# A helical minibinder for a carboxymuconolactone decarboxylase-like protein

The starting design is a 69-residue minibinder that lays its second helix against its target, a carboxymuconolactone decarboxylase-like domain-containing protein from Bacteroidota. All structures and binding effects described here are computed, and none has been measured.

Target sequence: MSTRFRMGHVLPKPYKALVALENTLAEFSLSAVEQEYIRIRASQINGCGYCLDEHFHDALQKGADLQKLVVLAAWREAGDVLTTEEKLIVQITEEVTIMGPDGLPGDTYEKAIALMGQTKVAEIIMCVGVINIWNRIGVSTHLNPVKR

Starting design: QREPGDPTEEELDELEDELADLLRRVRDPADKYAAMKRLHAVMHGGVDAEEAAEIRATIQELEEKLARQ

Along helix 2, the binder's Tyr33 and Lys37 meet the target helix bearing Glu54, His57, Asp58 and Gln61. The binder's His40, Met43 and His44 gather around the target's Tyr50, while Met36 and Leu39 rest against the target's C-terminal tail. From helix 1, Asp13 and Glu16 form salt bridges with the target's Arg6.

Each mutant carries a single change and is compared with the reference, the best design so far, which at first is the starting design.

## Across the three helices

What happens when the binder's glutamate 16 goes to glutamine? The modelled interaction stays about the same, and the reference is kept. The salt bridge from this helix 1 position to the target's Arg6 becomes a hydrogen bond, while the binder's Glu9 picks up a salt bridge to that arginine. With other acids nearby, this particular charge appears dispensable.

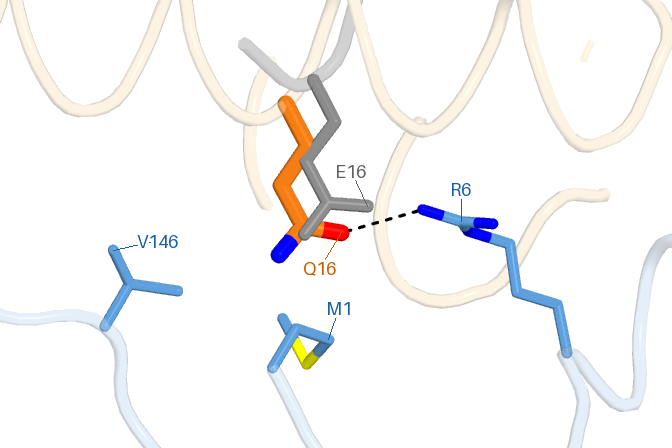
Glutamate 16 to glutamine near the target's Met1, Arg6 and Val146, with the old side chain gray, the new one orange and target residues blue. These views use one predicted model apiece and draw its polar contacts as dashes; the description keeps to bonds found in a majority of the models.

How does tyrosine 33 to phenylalanine, in helix 2, compare? Predicted binding is essentially level, so tyrosine stays. Tyr33 lies against the target's His57 and Gln61 and hydrogen-bonds to Asp58, whereas phenylalanine, lacking the hydroxyl, keeps only the Gln61 contact. The hydrogen bond seems to contribute little on balance.

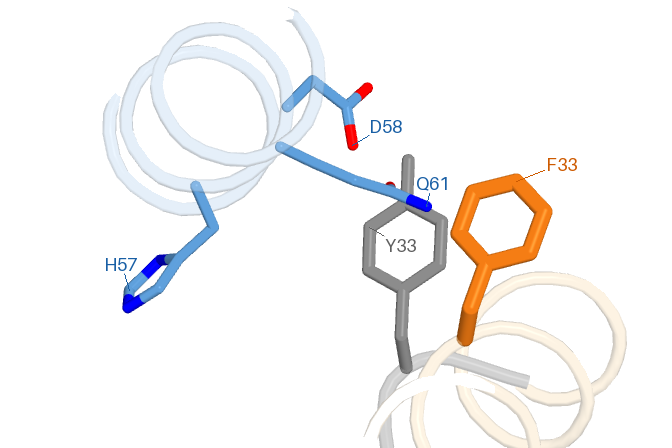
Tyrosine 33 to phenylalanine, with the target's His57, Asp58 and Gln61.

Does glutamate 51 to leucine make a difference in helix 3? The modelled interaction hardly moves, and the change is left behind. Neither side chain holds a lasting contact with the target, which probably explains why trading a charge for a hydrocarbon matters so little.

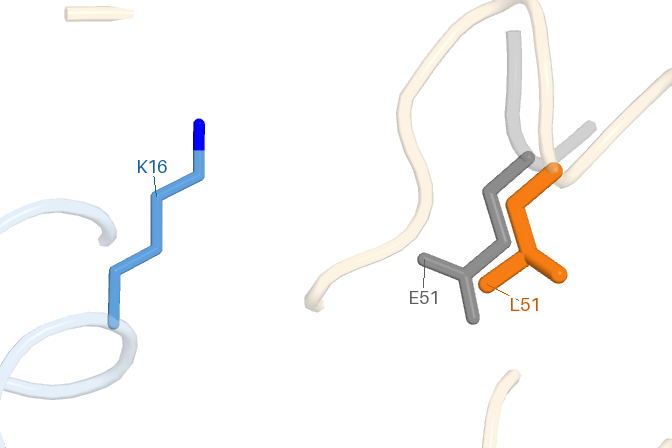
Glutamate 51 to leucine, with the target's Lys16.

## The ends of helix 2

What comes of histidine 44 to glutamate? The modelled interaction gets stronger, and this mutant becomes the reference. At the end of helix 2, His44 sits against the target's Tyr15, Tyr50 and Trp134 and hydrogen-bonds to Tyr50. Glutamate gives up Trp134 but hydrogen-bonds to both tyrosines, preserving the backbone bond to the target's Gly8. The binder's Glu9 also engages the target's Arg6 and His9.

A carboxylate is a good acceptor for tyrosine hydroxyls. That pairing plausibly outweighs the cost of placing a negative charge near the target's Glu54.

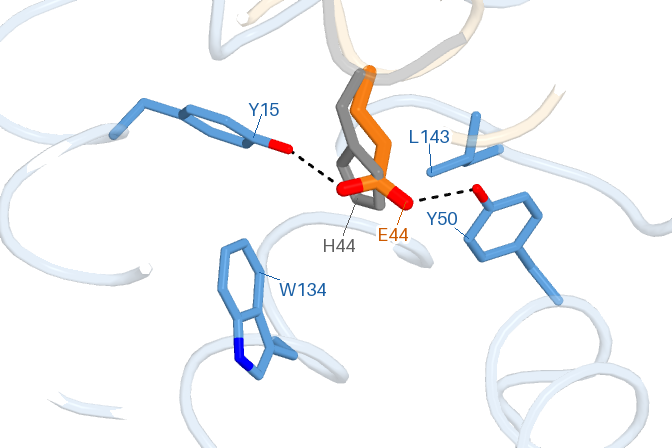
Histidine 44 to glutamate, with the target's Tyr15, Tyr50, Trp134 and Leu143.

At the other end of the helix, what does tyrosine 33 to leucine do? The modelled interaction becomes much weaker, and the change is dropped. Tyr33 touches the target's Asp58 and Gln61 in the reference, but the mutant cannot be placed reliably on the target at all. Since phenylalanine is tolerated, the likely need is a flat aromatic ring, which branched leucine cannot imitate.

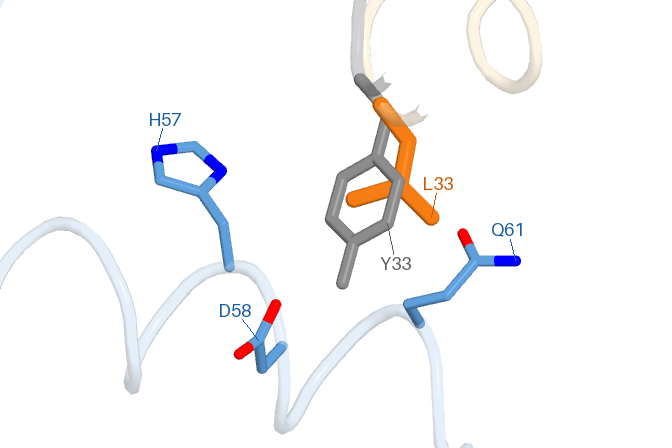
Tyrosine 33 to leucine, with the target's His57, Asp58 and Gln61.

## The N-terminal loop and the first two helices

How does the binder respond to arginine 2 to threonine? Its predicted binding is much as before, and the reference stands. From the N-terminal loop, Arg2 leans on the target's His9 and hydrogen-bonds to its backbone, while the shorter threonine only grazes it. These peripheral contacts apparently carry little weight.

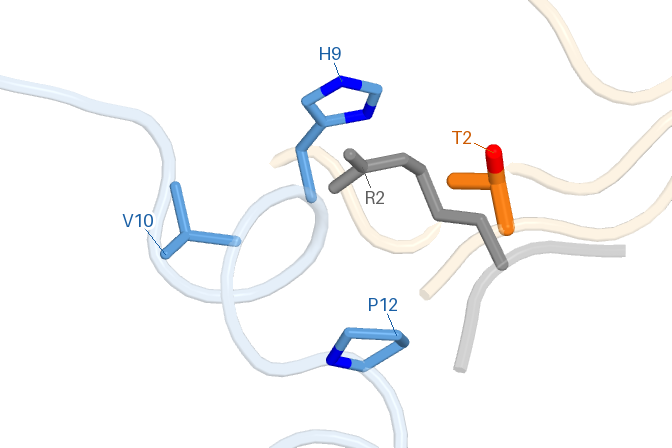
Arginine 2 to threonine, with the target's His9, Val10 and Pro12.

What follows from leucine 23 to valine in helix 1? This change strengthens the modelled interaction and joins Glu44 in a new reference. In the preceding reference, Leu23 just brushes the target's Val146 and Lys147, and valine is similarly distant from Lys147 and Arg148. The contacts do not explain the gain. A smaller side chain might let the target's tail settle more easily, but that is conjecture.

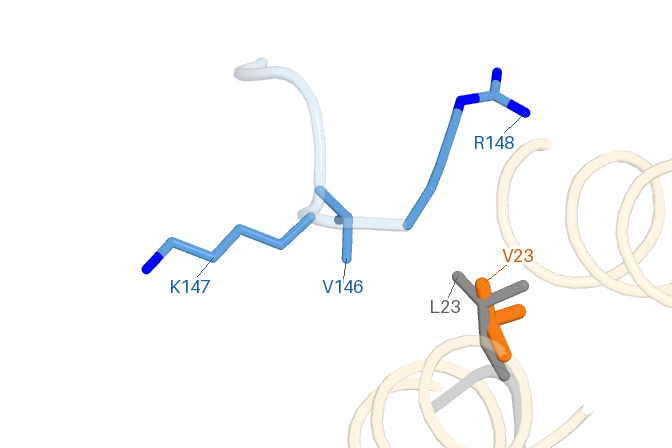
Leucine 23 to valine, with the target's Val146, Lys147 and Arg148.

What is the effect of methionine 43 to glutamate in helix 2? Predicted binding weakens sharply, so methionine is retained. Met43 nestles among the target's Tyr50, Leu143 and Val146. Glutamate still touches Tyr50 and even hydrogen-bonds to it, but loses both aliphatic partners. Putting a charge in this hydrophobic patch probably costs more than the bond repays, even though the same residue suits neighbouring position 44.

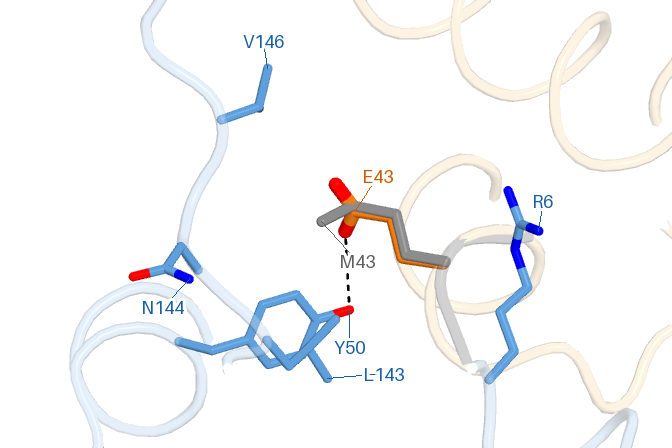
Methionine 43 to glutamate, with the target's Arg6, Tyr50, Leu143, Asn144 and Val146.

Back in the loop, what about arginine 2 to alanine? The modelled interaction holds steady, and the change is not adopted. Arginine's contact with the target's His9 disappears, and alanine finds no replacement. Together with the threonine mutant, this suggests that position 2 needs neither length nor charge.

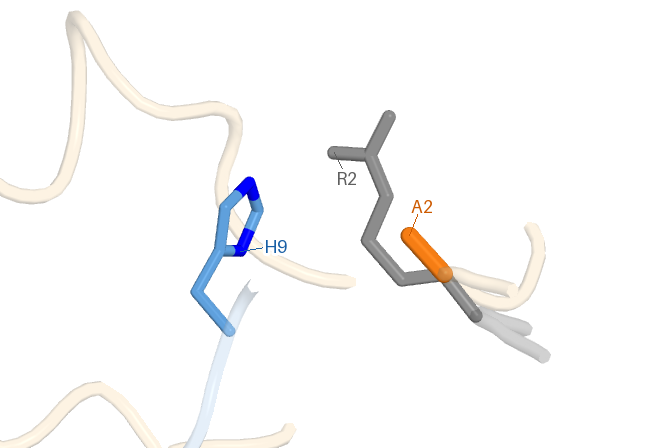
Arginine 2 to alanine, with the target's His9.

Where does tyrosine 33 to arginine lead? It gives a far weaker modelled interaction, and tyrosine remains. Arginine might seem a natural partner for the target's Asp58, yet it makes no stable contact where tyrosine meets Asp58 and Gln61. The binder shifts position, and its Lys37 loses the salt bridges to the target's Glu54 and Asp58. Taken with phenylalanine and leucine, this points to the aromatic ring as what seats this end of helix 2.

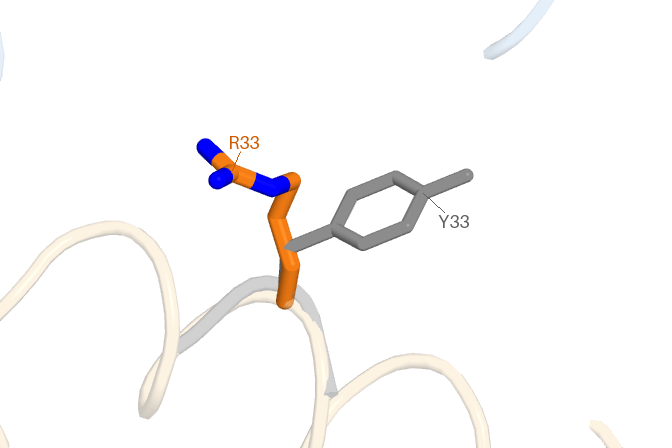
Tyrosine 33 to arginine, with the old binder laid onto the new pose and no target residue near enough to draw.

Does glutamine 1 to histidine alter anything? There is no appreciable shift in predicted binding, and the reference carries on. Gln1 only skims the target's Val10 and Pro12, and histidine has no consistent partner. At the very tip of the chain, there seems to be little to lose.

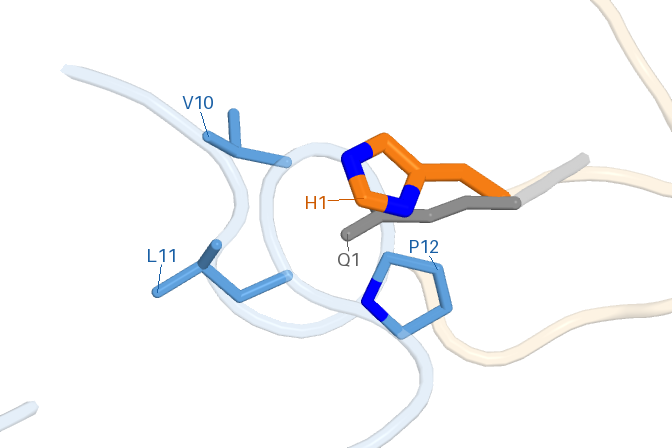
Glutamine 1 to histidine, with the target's Val10, Leu11 and Pro12.

How does arginine 24 to leucine fare in helix 1? The modelled interaction is greatly weakened, and the change is discarded. Arg24 lies only loosely against the target's Lys147 and Arg148, yet the leucine mutant has no dependable binding position. Such faint contacts do not account for the loss. Arginine may instead support the binder's own structure, or help keep this surface polar.

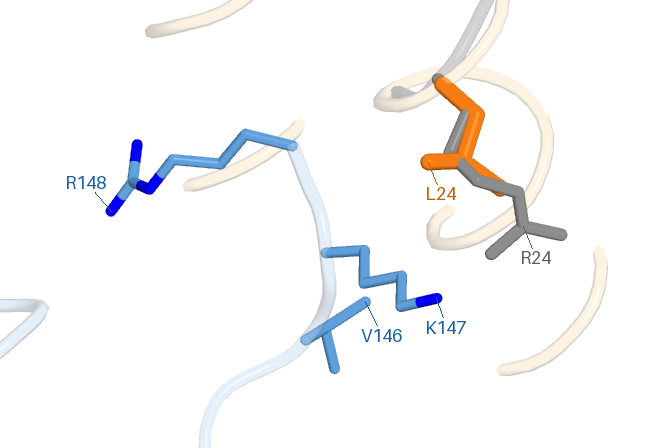
Arginine 24 to leucine, with the mutant laid onto the earlier design's pose beside the target's Val146, Lys147 and Arg148.

And glutamine 1 to asparagine? The modelled interaction is again comparable, so glutamine stays. Asparagine settles against the target's Pro12 and Lys13, where glutamine only skims Val10 and Pro12. As with histidine, the result suggests that contacts at this probably mobile terminus count for little.

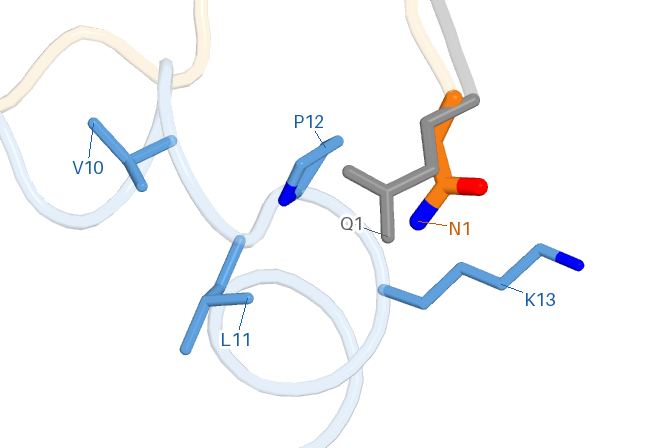
Glutamine 1 to asparagine, with the target's Val10, Leu11, Pro12 and Lys13.

## Helix 2 and the loop beyond it

What does valine 42 to tyrosine bring? Predicted binding falls steeply, and valine is kept. The backbone of Val42 hydrogen-bonds to the target's Arg6, but tyrosine makes only a glancing contact, and the bond passes to the binder's Met43. The binder's Leu12 also loses touch with the target's Arg6 and His9. The bulky ring may disturb how helices 1 and 2 jointly meet this region.

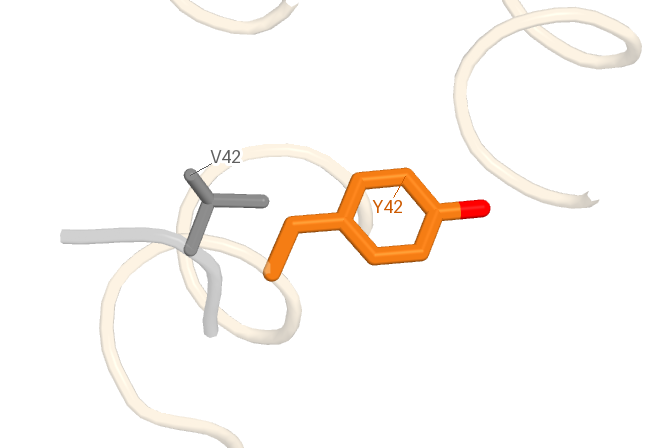
Valine 42 to tyrosine, with no target residue near enough to draw.

What results from leucine 39 to lysine? A much weaker modelled interaction leaves the reference in place. Leu39 rests on the target's Val146, whereas the lysine mutant yields no trustworthy arrangement of the complex. A charge is probably unwelcome against this hydrophobic side chain, echoing the result at position 43.

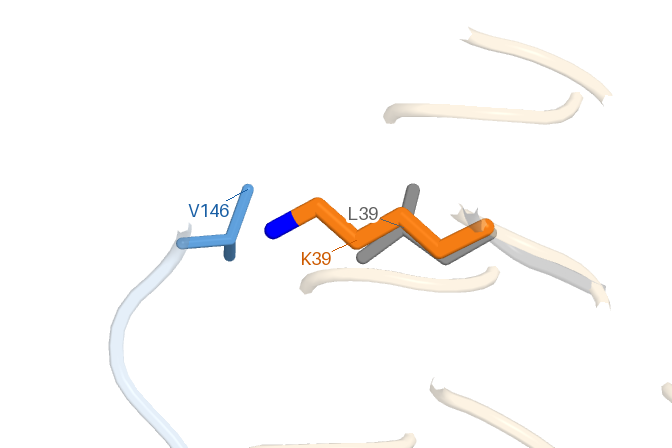
Leucine 39 to lysine, with the mutant laid onto the earlier design's pose beside the target's Val146.

In the loop after helix 2, how does glycine 46 to alanine turn out? The modelled interaction is about as strong as before, and the change is not carried forward. Glycine sits at the fringe of the target's Gly8, His9 and Tyr15, and alanine's methyl group reaches Tyr15. There seems to be room for it, but no clear reward.

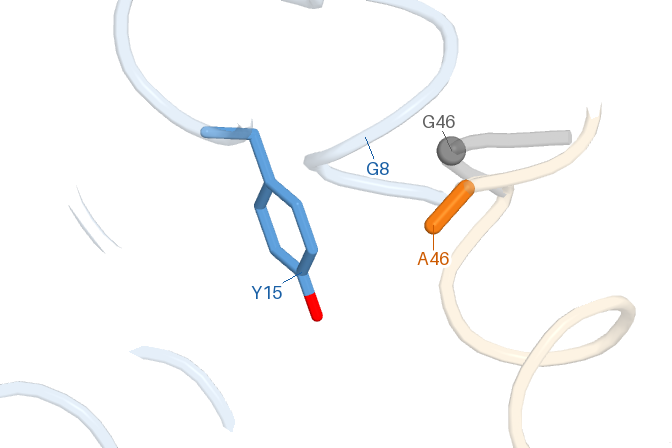
Glycine 46 to alanine, with the target's Gly8 and Tyr15.

## The resulting complex

The best design overall combines histidine 44 to glutamate with leucine 23 to valine. Its modelled interaction is much stronger than that of the starting design, and its interface is predicted with confidence.

Final design: QREPGDPTEEELDELEDELADLVRRVRDPADKYAAMKRLHAVMEGGVDAEEAAEIRATIQELEEKLARQ

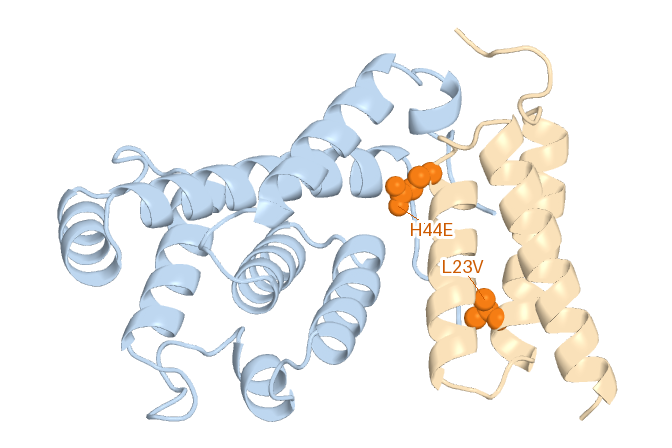
The whole final complex, with the target pale blue, the binder pale orange and the side chains that differ from the start as orange spheres.

## What this target wants from a binder

The predictions favor an interface carried by helix 2. Binder position 33 needs an aromatic ring beside the target's Asp58 and Gln61, with the hydroxyl optional. Positions 39 and 43 suit hydrophobic side chains facing the target's Val146 and, for 43, Leu143 and Tyr50. At position 44, glutamate is preferred to histidine, probably because it accepts hydrogen bonds from the target's Tyr15 and Tyr50.

The predictions also favor keeping the compact valine at 42, valine over leucine at 23, and arginine over leucine at 24, although contacts explain neither of the last two. Salt bridges from the binder's Asp13 to the target's Arg6, and from Lys37 to the target's Glu54 and Asp58, are present in the final model, but neither position is tested directly. Binder positions 1, 2, 16, 46 and 51 tolerate the changes tried without predicted benefit.

The changes to avoid, by these predictions, are a non-aromatic residue at 33, a charge at 39 or 43, a bulky ring at 42 and leucine at 24.